# Changes to a minibinder against the Listeriaceae WVELL protein

The binder covers a mostly helical surface of the WVELL protein from Listeriaceae. Tyrosines and an arginine sit at one end, aromatic and aliphatic side chains mix with polar ones across the middle, and leucine, valine and glutamate lie at the other end. The structures and binding outcomes described here are all computed, and none has been measured.

Target sequence, possibly one domain of the protein: MQAYFEKLQTELMEVNPNLTADEALWWVEMLWSDFEASYAKAGYPYRGEEYASDYVAKQIKQHGASLHLVERKDRN

Starting binder, 83 residues: SVKELKEKMEKILSEAEKLSKEVENKLSDEDREILISMEFSSRIAKALFEKYARTGDEETKRAVEEALDAVVKKKEEILAILQ

Backbone model:
């Protein structure tokens, strides 16, 4: 898990130089948690860390360049 | 204008939310990723719009439009799965 987060954090910072390391990690953790929570809430089997990593990487490609424009709220 | 973009966004996000509830436990494990992605894009679009509405910033407006296009694309992907 930690190695996945560090890799994804680095990828996001490469896509968006306007994010600090802490902001980038916050987004990675939020996206990862969102993926896991959606599967758990729906009663689906956990798909594993590789699937969560791939999901987050896709969101970084799709939205990463604009995430510094999103005003962060604590957990919401 | 802010009003025109708001109306467009509200229509797109309303349709996406309706679809999310309709398919909530009906997608395969594999296809559920598309739903999660659509829901994230929807939240991003709304958050970016709130900033755009306060600031008038054109970069933020383009980010809203890009996020809304992602919502529409993912909605179409889900509809194609359902027929």
């Amino acid at each position: 898990m930690q190695a996945y987060f560090e890799k994804l954090q680095t990828e996001l910072m490469e896509v968006n130089p306007n994010l600090t390391a802490d902001e980038a990690l916050w987004w990675v953790e939020m996206l990862w948690s969102d993926f896991e929570a959606s599967y758990a809430k729906a009663g689906y089997p956990y798909r594993g860390e590789e699937y969560a990593s791939d999901y987050v990487a896709k969101q970084i490609k799709q939205h990463g360049a604009s995430l510094h424009l999103v005003e962060r709220k604590d957990r919401n | 204008s802010v009003k025109e973009l708001k109306e467009k966004m509200e229509k797109i996000l309303s349709e996406a939310e309706k679809l999310s509830k309709e398919v909530e436990n009906k997608l395969s494990d594999e296809d559920r990723e598309i739903l999660i992605s659509m829901e994230f894009s929807s939240r991003i679009a709304k958050a970016l719009f709130e900033k755009y509405a306060r600031t008038g910033d054109e970069e933020t407006k383009r980010a809203v439009e890009e996020a809304l296009d992602a919502v529409v694309k993912k909605k179409e992907e889900i509809l194609a799965i359902l027929q």

The binder's second helix supplies most of the interface. Its early residues lie near target Y39, Y44 and R47, its middle crosses target W27, F35 and H63, and its far end reaches target L69 and V70. The third helix touches target Q62 and L69. Each change is made to the working design, meaning the best one so far, which at first is the starting binder.

## S37A/Q83N

In the predictions, S37A/Q83N seems to leave affinity intact. Binder position 37, in the second helix, only grazes target Y55 and Q59 as either serine or alanine. Position 83, at the end of the binder chain, has no stable partner on the target before or after. Neither change is kept.

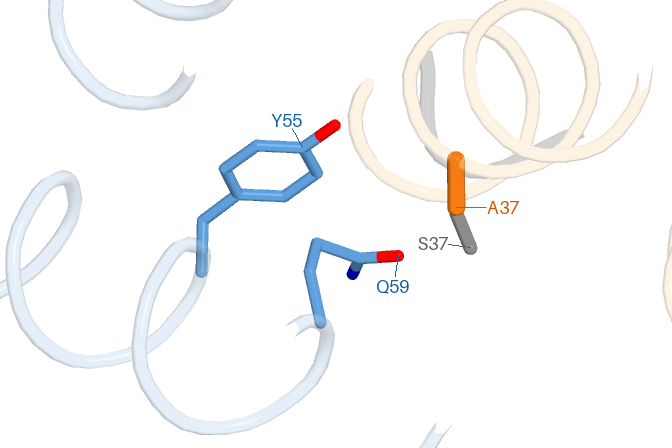
S37A near target Y55 and Q59, with the old side chain in gray, the new one in orange and target residues in blue. In every panel, a dashed line is a polar contact in that particular model; a bond that most other predictions lack is treated as absent in the text.

## I44F

A quick pass on I44F: it looks binding-neutral as modelled. Binder I44, in the second helix, rests against target W27, whereas phenylalanine lies against target H63, S66, L67 and V70. Nearby, binder F40 loses its packing with target M30 and Q59, so gains and losses may cancel. The working design keeps isoleucine.

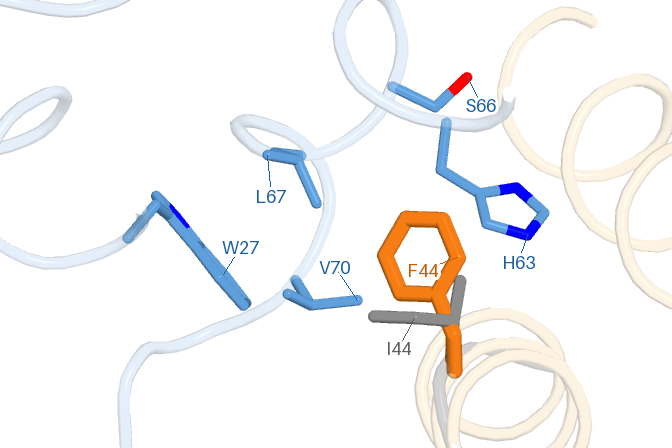
I44F among target W27, H63, S66, L67 and V70.

## F40I/L48K

Predicted binding after F40I/L48K is far weaker. In the working design, binder F40 sits against target W27, M30, L31, Q59 and H63, and binder L48 covers target L69 and V70. The changed binder cannot be placed reliably on the target, so its contacts are unknown. Removing a central ring and bringing a charge to a hydrophobic patch could each be costly, but this design cannot separate them. Both changes are dropped.

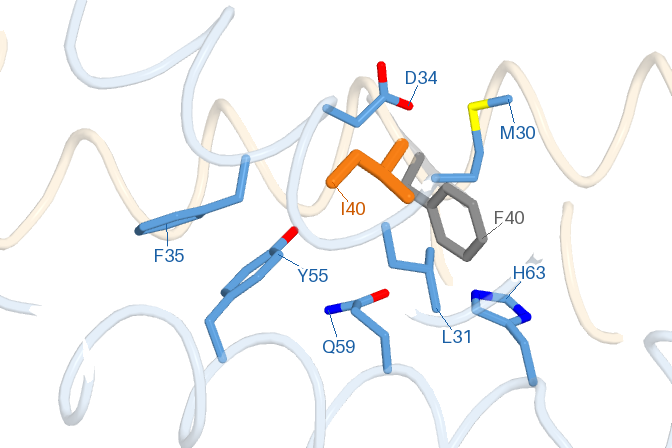
F40I with target residues including M30, L31, Q59 and H63.

## E33P

Engineered into the working design, E33P is expected to preserve binding. Binder E33 forms a salt bridge with target K58, leans on Y55 and has a backbone hydrogen bond to Y39. Proline trades these for packing against target F35 and Y51. Binder D29 also rearranges, exchanging its packing and backbone bond with target R47 for a salt bridge, and gaining a backbone bond to target Y51. The new contacts may compensate for the old, and the change is not kept.

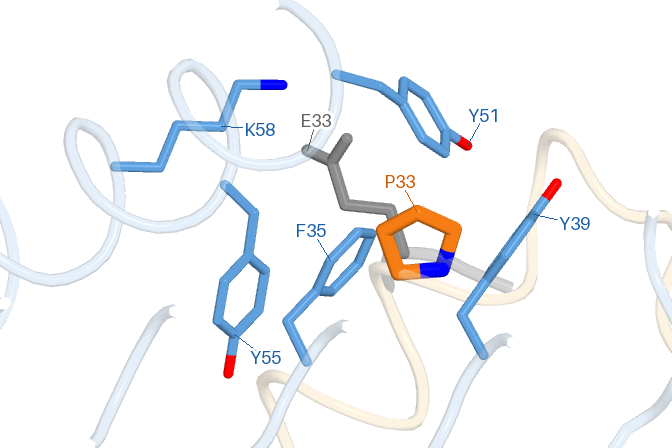
E33P with target F35, Y39, Y51, Y55 and K58.

## T60M

Once T60M is in the sequence, affinity is predicted to be about unchanged. Binder T60, in the third helix, just brushes target L69, and the longer methionine settles against it. Meanwhile the salt bridge from binder R54 to target E71 disappears, possibly offsetting that packing. Threonine stays.

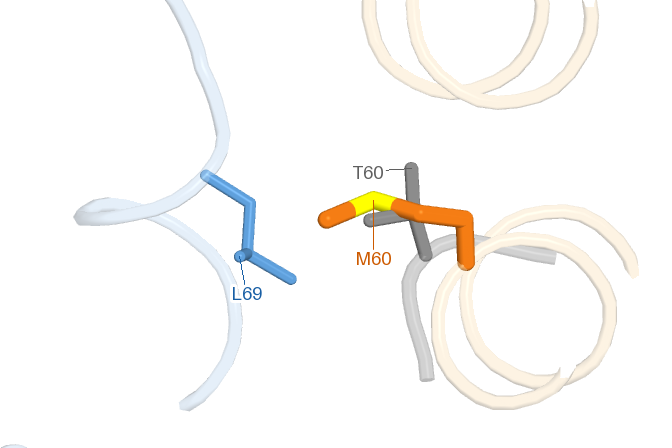
T60M beside target L69.

## S41T

S41T seems to diminish computed affinity. Binder S41 hydrogen-bonds to target H63, and threonine keeps the bond while also pressing against the histidine. Elsewhere, binder F40 parts from target Q59 and binder A70 from target Q62. The extra methyl group may crowd a spot where the two proteins approach closely. Serine stays.

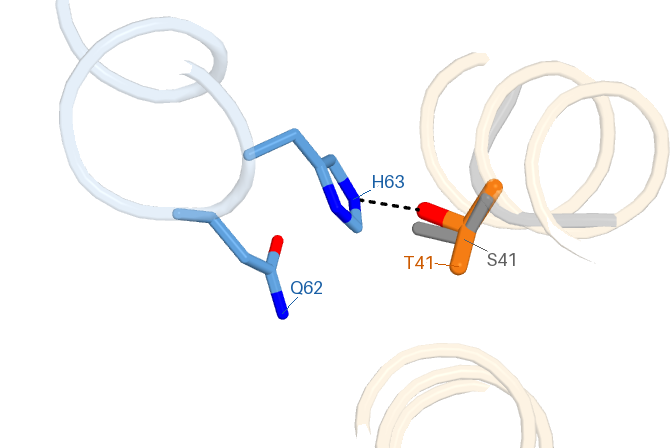
S41T beside target Q62 and H63.

## D29P/E30D

A quick look at D29P/E30D: it seems to help predicted binding. Both positions lie at the start of the binder's second helix. Proline retains the aspartate's backbone hydrogen bonds to target Y39 and R47 and its packing with Y44 and R47, though not with P45. Binder E30 hardly reaches target R47, but D30 forms a salt bridge with it. Binder N25 also comes to rest on target A42.

Proline often suits the first turn of a helix, and the shorter acid may hold its charge in a better place, although neither change is tested alone. Both enter the working design.

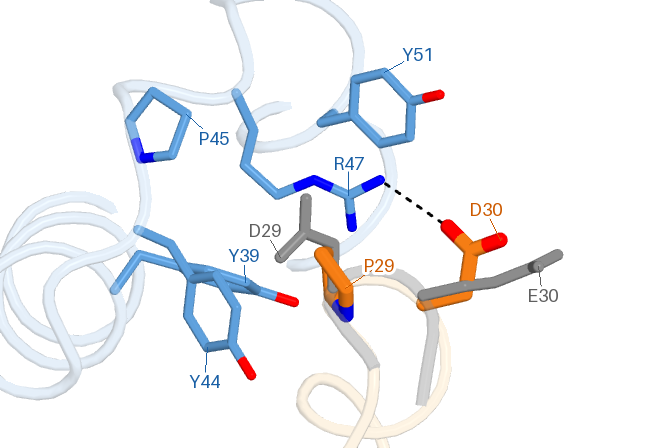
D29P/E30D with target Y39, Y44, P45, R47 and Y51.

## I36L

Modelled binding after I36L is about the same. Binder I36 nestles among target F35, S38, Y39 and Y55, and leucine keeps all but Y39. This largely aromatic patch apparently accepts either branching pattern in a hydrophobic side chain of this size. The working design retains I36.

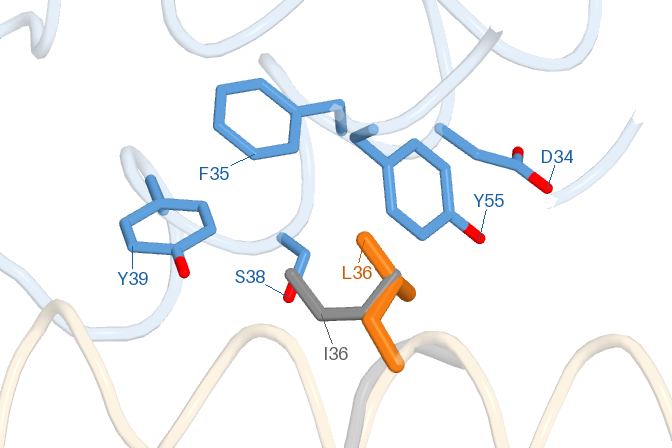
I36L with target D34, F35, S38, Y39 and Y55.

## L27Y/I36M

Built into the working design, L27Y/I36M is predicted to loosen binding. Binder position 27, in a loop, keeps its backbone hydrogen bond to target Y44, and M36 touches the same target residues as isoleucine. Only the packing of binder N25 against target A42 is lost. The contacts do little to explain the decline or assign it to either change, and both are dropped.

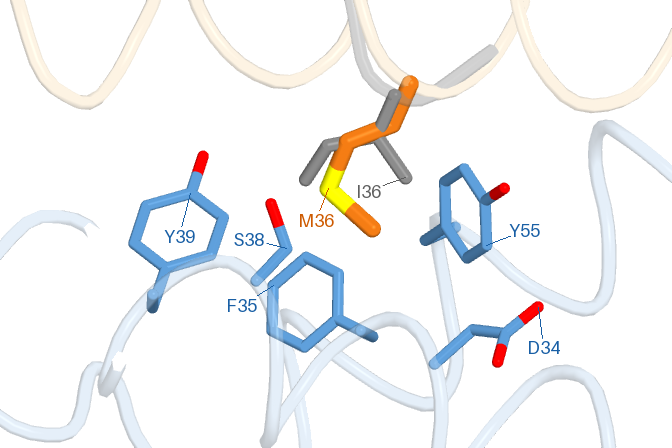
I36M with target D34, F35, S38, Y39 and Y55.

## F40W/S41A

Once F40W/S41A is in the sequence, affinity is expected to be far lower. Tryptophan still meets target W27 and L31 but lacks the phenylalanine's contacts with M30, Q59 and H63. Alanine has no hydroxyl to bond with target H63 and only skims it. Hydrogen bonds farther along the helix also go: binder P29 to target R47, binder E33 to target Y39, and binder S37 to target Q59, a bond the working design now has.

The larger ring, the missing hydroxyl or both may unseat the helix. Neither change is kept.

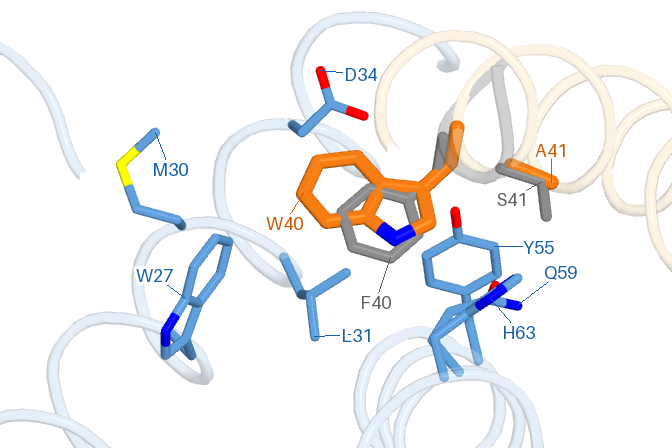
F40W/S41A with target residues including W27, M30, L31, Q59 and H63.

## A47L

A47L appears to leave predicted affinity intact. Binder A47, late in the second helix, scarcely meets target V70, while leucine is long enough to pack against it. Added hydrophobic contact here brings no evident benefit, perhaps because binder I44 and L48 already touch that valine. Alanine stays.

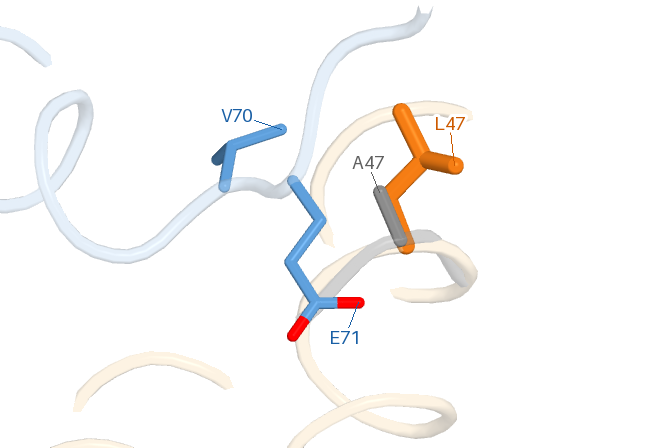
A47L beside target V70 and E71.

## I44Y

A quick pass on I44Y: it seems to hurt modelled binding. In the working design, binder I44 touches target W27 and V70. Tyrosine lies against target H63, S66, L67 and V70, hydrogen-bonding to the backbone of H63, S66 and L67 and to the S66 side chain. Binder N25 loses target A42, and binder F40 loses target Q59.

Phenylalanine reaches the same residues without penalty in the starting binder, so the hydroxyl may cost more to bury than its bonds return. The change is dropped.

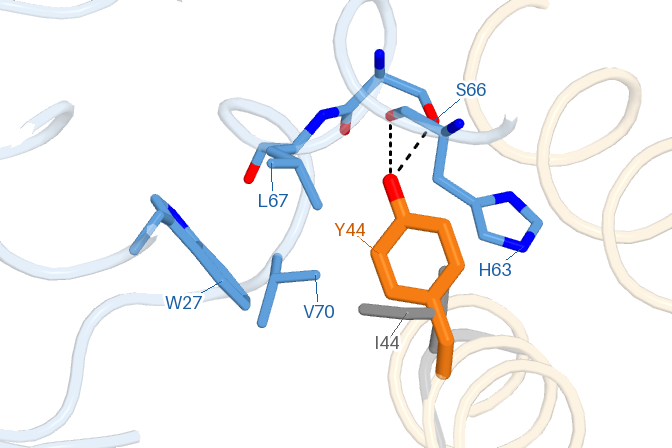
I44Y among target W27, H63, S66, L67 and V70.

## R32S/S37D

Computed binding after R32S/S37D is much weaker. Binder R32 hydrogen-bonds to the side chain and backbone of target S38 and stretches across Y39, A42 and Y44. Serine reaches only target Y44, with packing and a hydrogen bond. Binder D37 keeps the bond that S37 makes to target Q59. Binder P29 lets go of target R47 and binder N25 of target A42, while binder E33 picks up target Y51.

Losing the arginine's reach is a plausible cause, though the new charge at position 37 may contribute. Both changes are dropped.

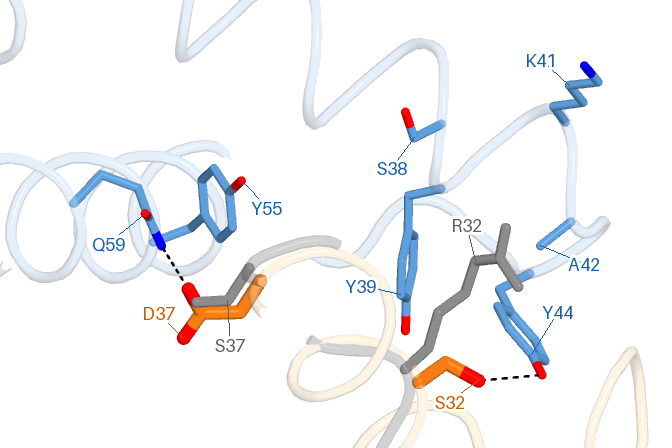
R32S/S37D with target residues including S38, Y39, A42, Y44 and Q59.

## E39D

Introduced into the working design, E39D is predicted to preserve binding. Although binder position 39 belongs to the second helix, neither acid makes lasting contact with the target. Binder N25 again separates from target A42, which suggests that this contact matters little by itself. Glutamate stays.

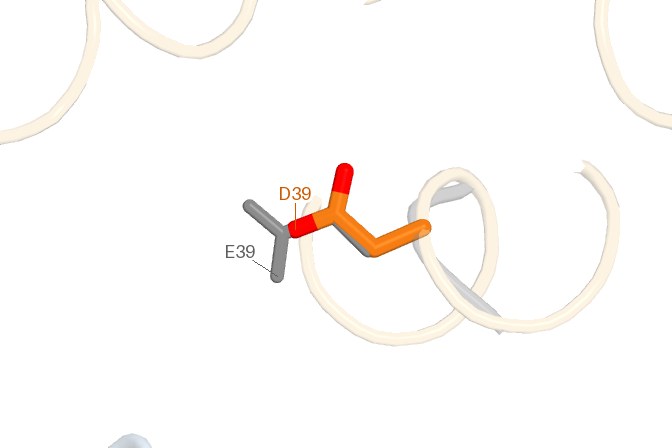
E39D, with no target residue close enough to be drawn.

## P29E/K51F

With P29E/K51F in the sequence, expected affinity is about unchanged. Binder E29 loses proline's backbone bond to target R47 but forms a salt bridge with it and adds packing against target Y39. Binder K51 touches target L69 and E71, whereas phenylalanine touches only L69.

Elsewhere, binder A47 gains target V70 and binder L48 gains target S66, while binder N25 loses target A42 and binder E59 loses target L69. Binder E33 also nears the like charge of target D54. These shifts may balance out, and neither change is kept.

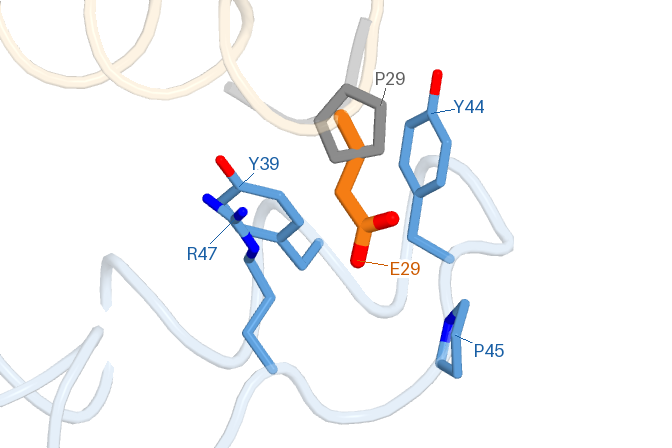
P29E with target Y39, Y44, P45 and R47.

## L48Y/K51Y

L48Y/K51Y seems to leave modelled affinity intact. Binder Y48 covers target L69 and V70 as leucine does, and adds packing and hydrogen bonds with target S66. Tyrosine at binder position 51 gives up the lysine's packing and merely brushes target L69. Binder A47 gains target V70, while binder E59 loses target L69. This end of the interface appears to tolerate large rings without rewarding them, and the working design stays as it is.

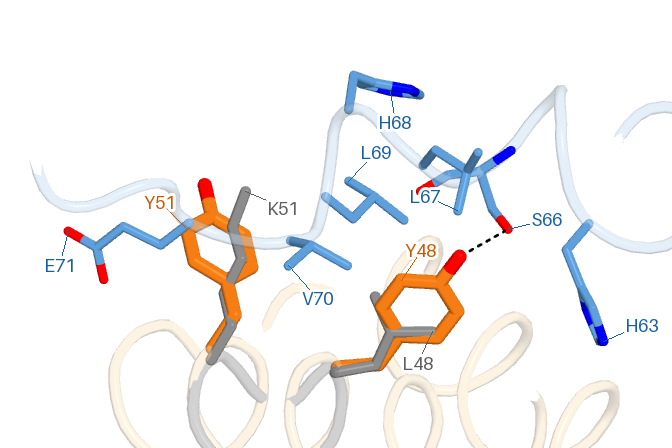
L48Y/K51Y with target residues including S66, L69, V70 and E71.

## E33F/A63N

In brief, E33F/A63N seems to hurt predicted binding. Phenylalanine keeps the backbone bond to target Y39 and spreads over target F35, Y51, D54, Y55 and K58, but cannot form the salt bridge with K58. In the third helix, binder N63 packs against target S66, which alanine only grazes. Binder P29 and D30 gain hydrogen bonds to target Y51, and binder I44 meets target H63. However, binder P29 loses its bond to target R47, and binder N25 and E59 lose their packing.

A bulky ring beside charged residues may fit poorly, but the two changes are not separated. Neither is kept.

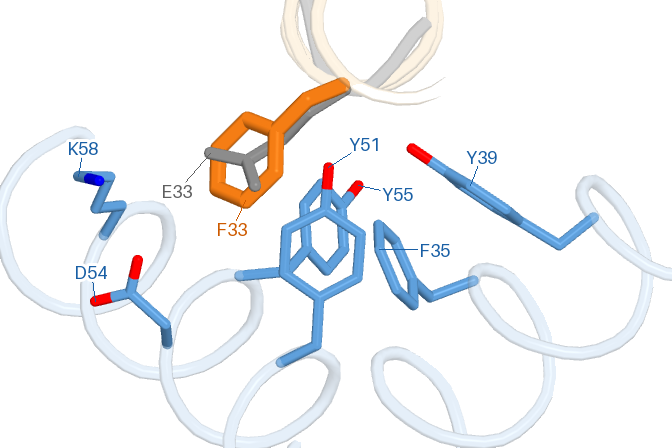
E33F with target F35, Y39, Y51, D54, Y55 and K58.

## I44L

Predicted binding after I44L is stronger. Isoleucine touches target W27 and V70, while leucine packs against target H63 and L67. Binder F40 loses target Q59, as it does with both aromatic replacements at position 44, so that loss does not distinguish the outcomes. Leucine may fit best because it reaches target H63 and L67 without the bulk of a ring or a hydroxyl to bury. I44L joins the working design.

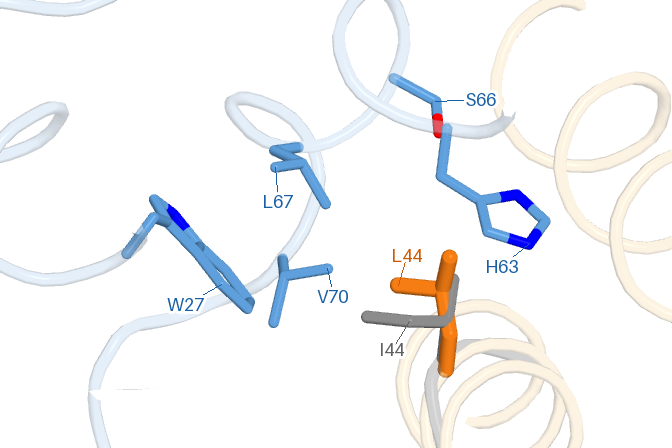
I44L among target W27, H63, S66, L67 and V70.

## E33Y/A47G

Engineered into the working design, E33Y/A47G is expected to loosen binding. Binder Y33 only skims target F35, Y39, Y55 and K58, giving up the glutamate's salt bridge, packing and backbone bond. Binder G47 loses alanine's faint contact with target V70, and glycine also tends to destabilize helices. Either change could account for the result, and neither is kept.

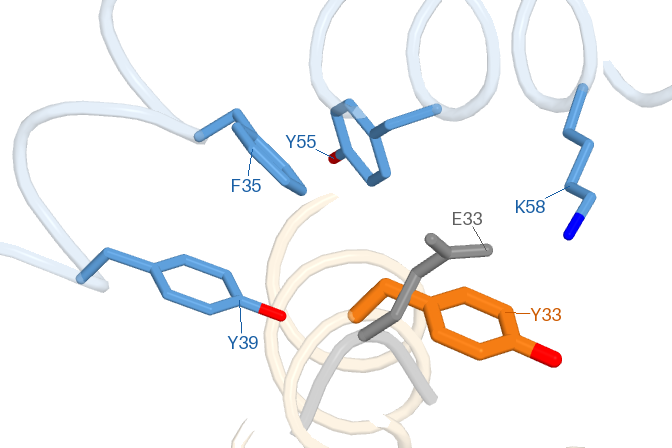
E33Y with target F35, Y39, Y55 and K58.

## The resulting design: D29P/E30D/I44L

The best design overall carries D29P/E30D/I44L. It is predicted to bind far better than the starting binder, and its interface is modelled with confidence.

Final binder sequence: SVKELKEKMEKILSEAEKLSKEVENKLSPDDREILISMEFSSRLAKALFEKYARTGDEETKRAVEEALDAVVKKKEEILAILQ

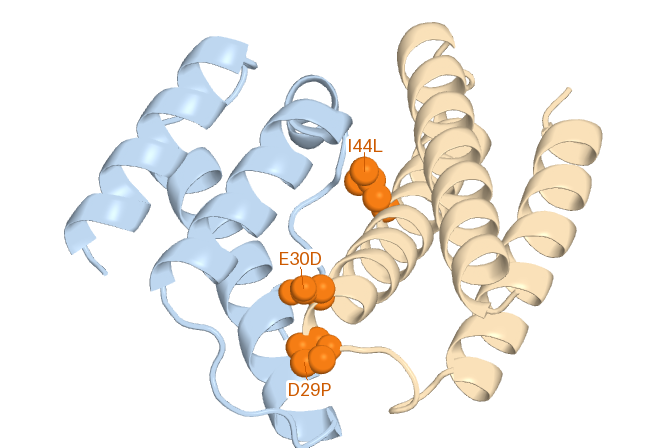
The whole final complex, with the target in pale blue, the binder in pale orange and the side chains that differ from the start as orange spheres.

## What this target wants from a binder

The predictions favor a helix with closely fitted hydrophobic side chains along its middle. Binder I36 meets target F35, S38, Y39 and Y55, and leucine serves about as well. Binder F40 spans target W27, M30, L31 and H63. At binder position 44, leucine against target H63 and L67 is the best residue tried. Binder position 48 covers target L69 and V70 as leucine, and tyrosine is tolerated there alongside K51Y.

They also favor well-placed polar groups around that core. The binder pair P29/D30 engages target R47, the long binder R32 bonds to target S38, and the small binder S41 bonds to target H63. Binder E33 pairs with target K58, although proline can replace it in the starting binder. Salt bridges from binder R43 to target D34 and from binder R54 to target E71 are present, but neither position is varied.

The single changes to avoid are threonine at binder position 41 and tyrosine at 44. The largest predicted losses come from F40I/L48K, F40W/S41A and R32S/S37D, which argues for keeping F40 and R32, though neither is changed alone. L27Y/I36M and both pairs with an aromatic residue at binder position 33 are also disfavored. Extra packing from binder positions 47 and 60 brings no clear gain, so the predictions appear to favor a good fit along the second helix over simply adding contacts.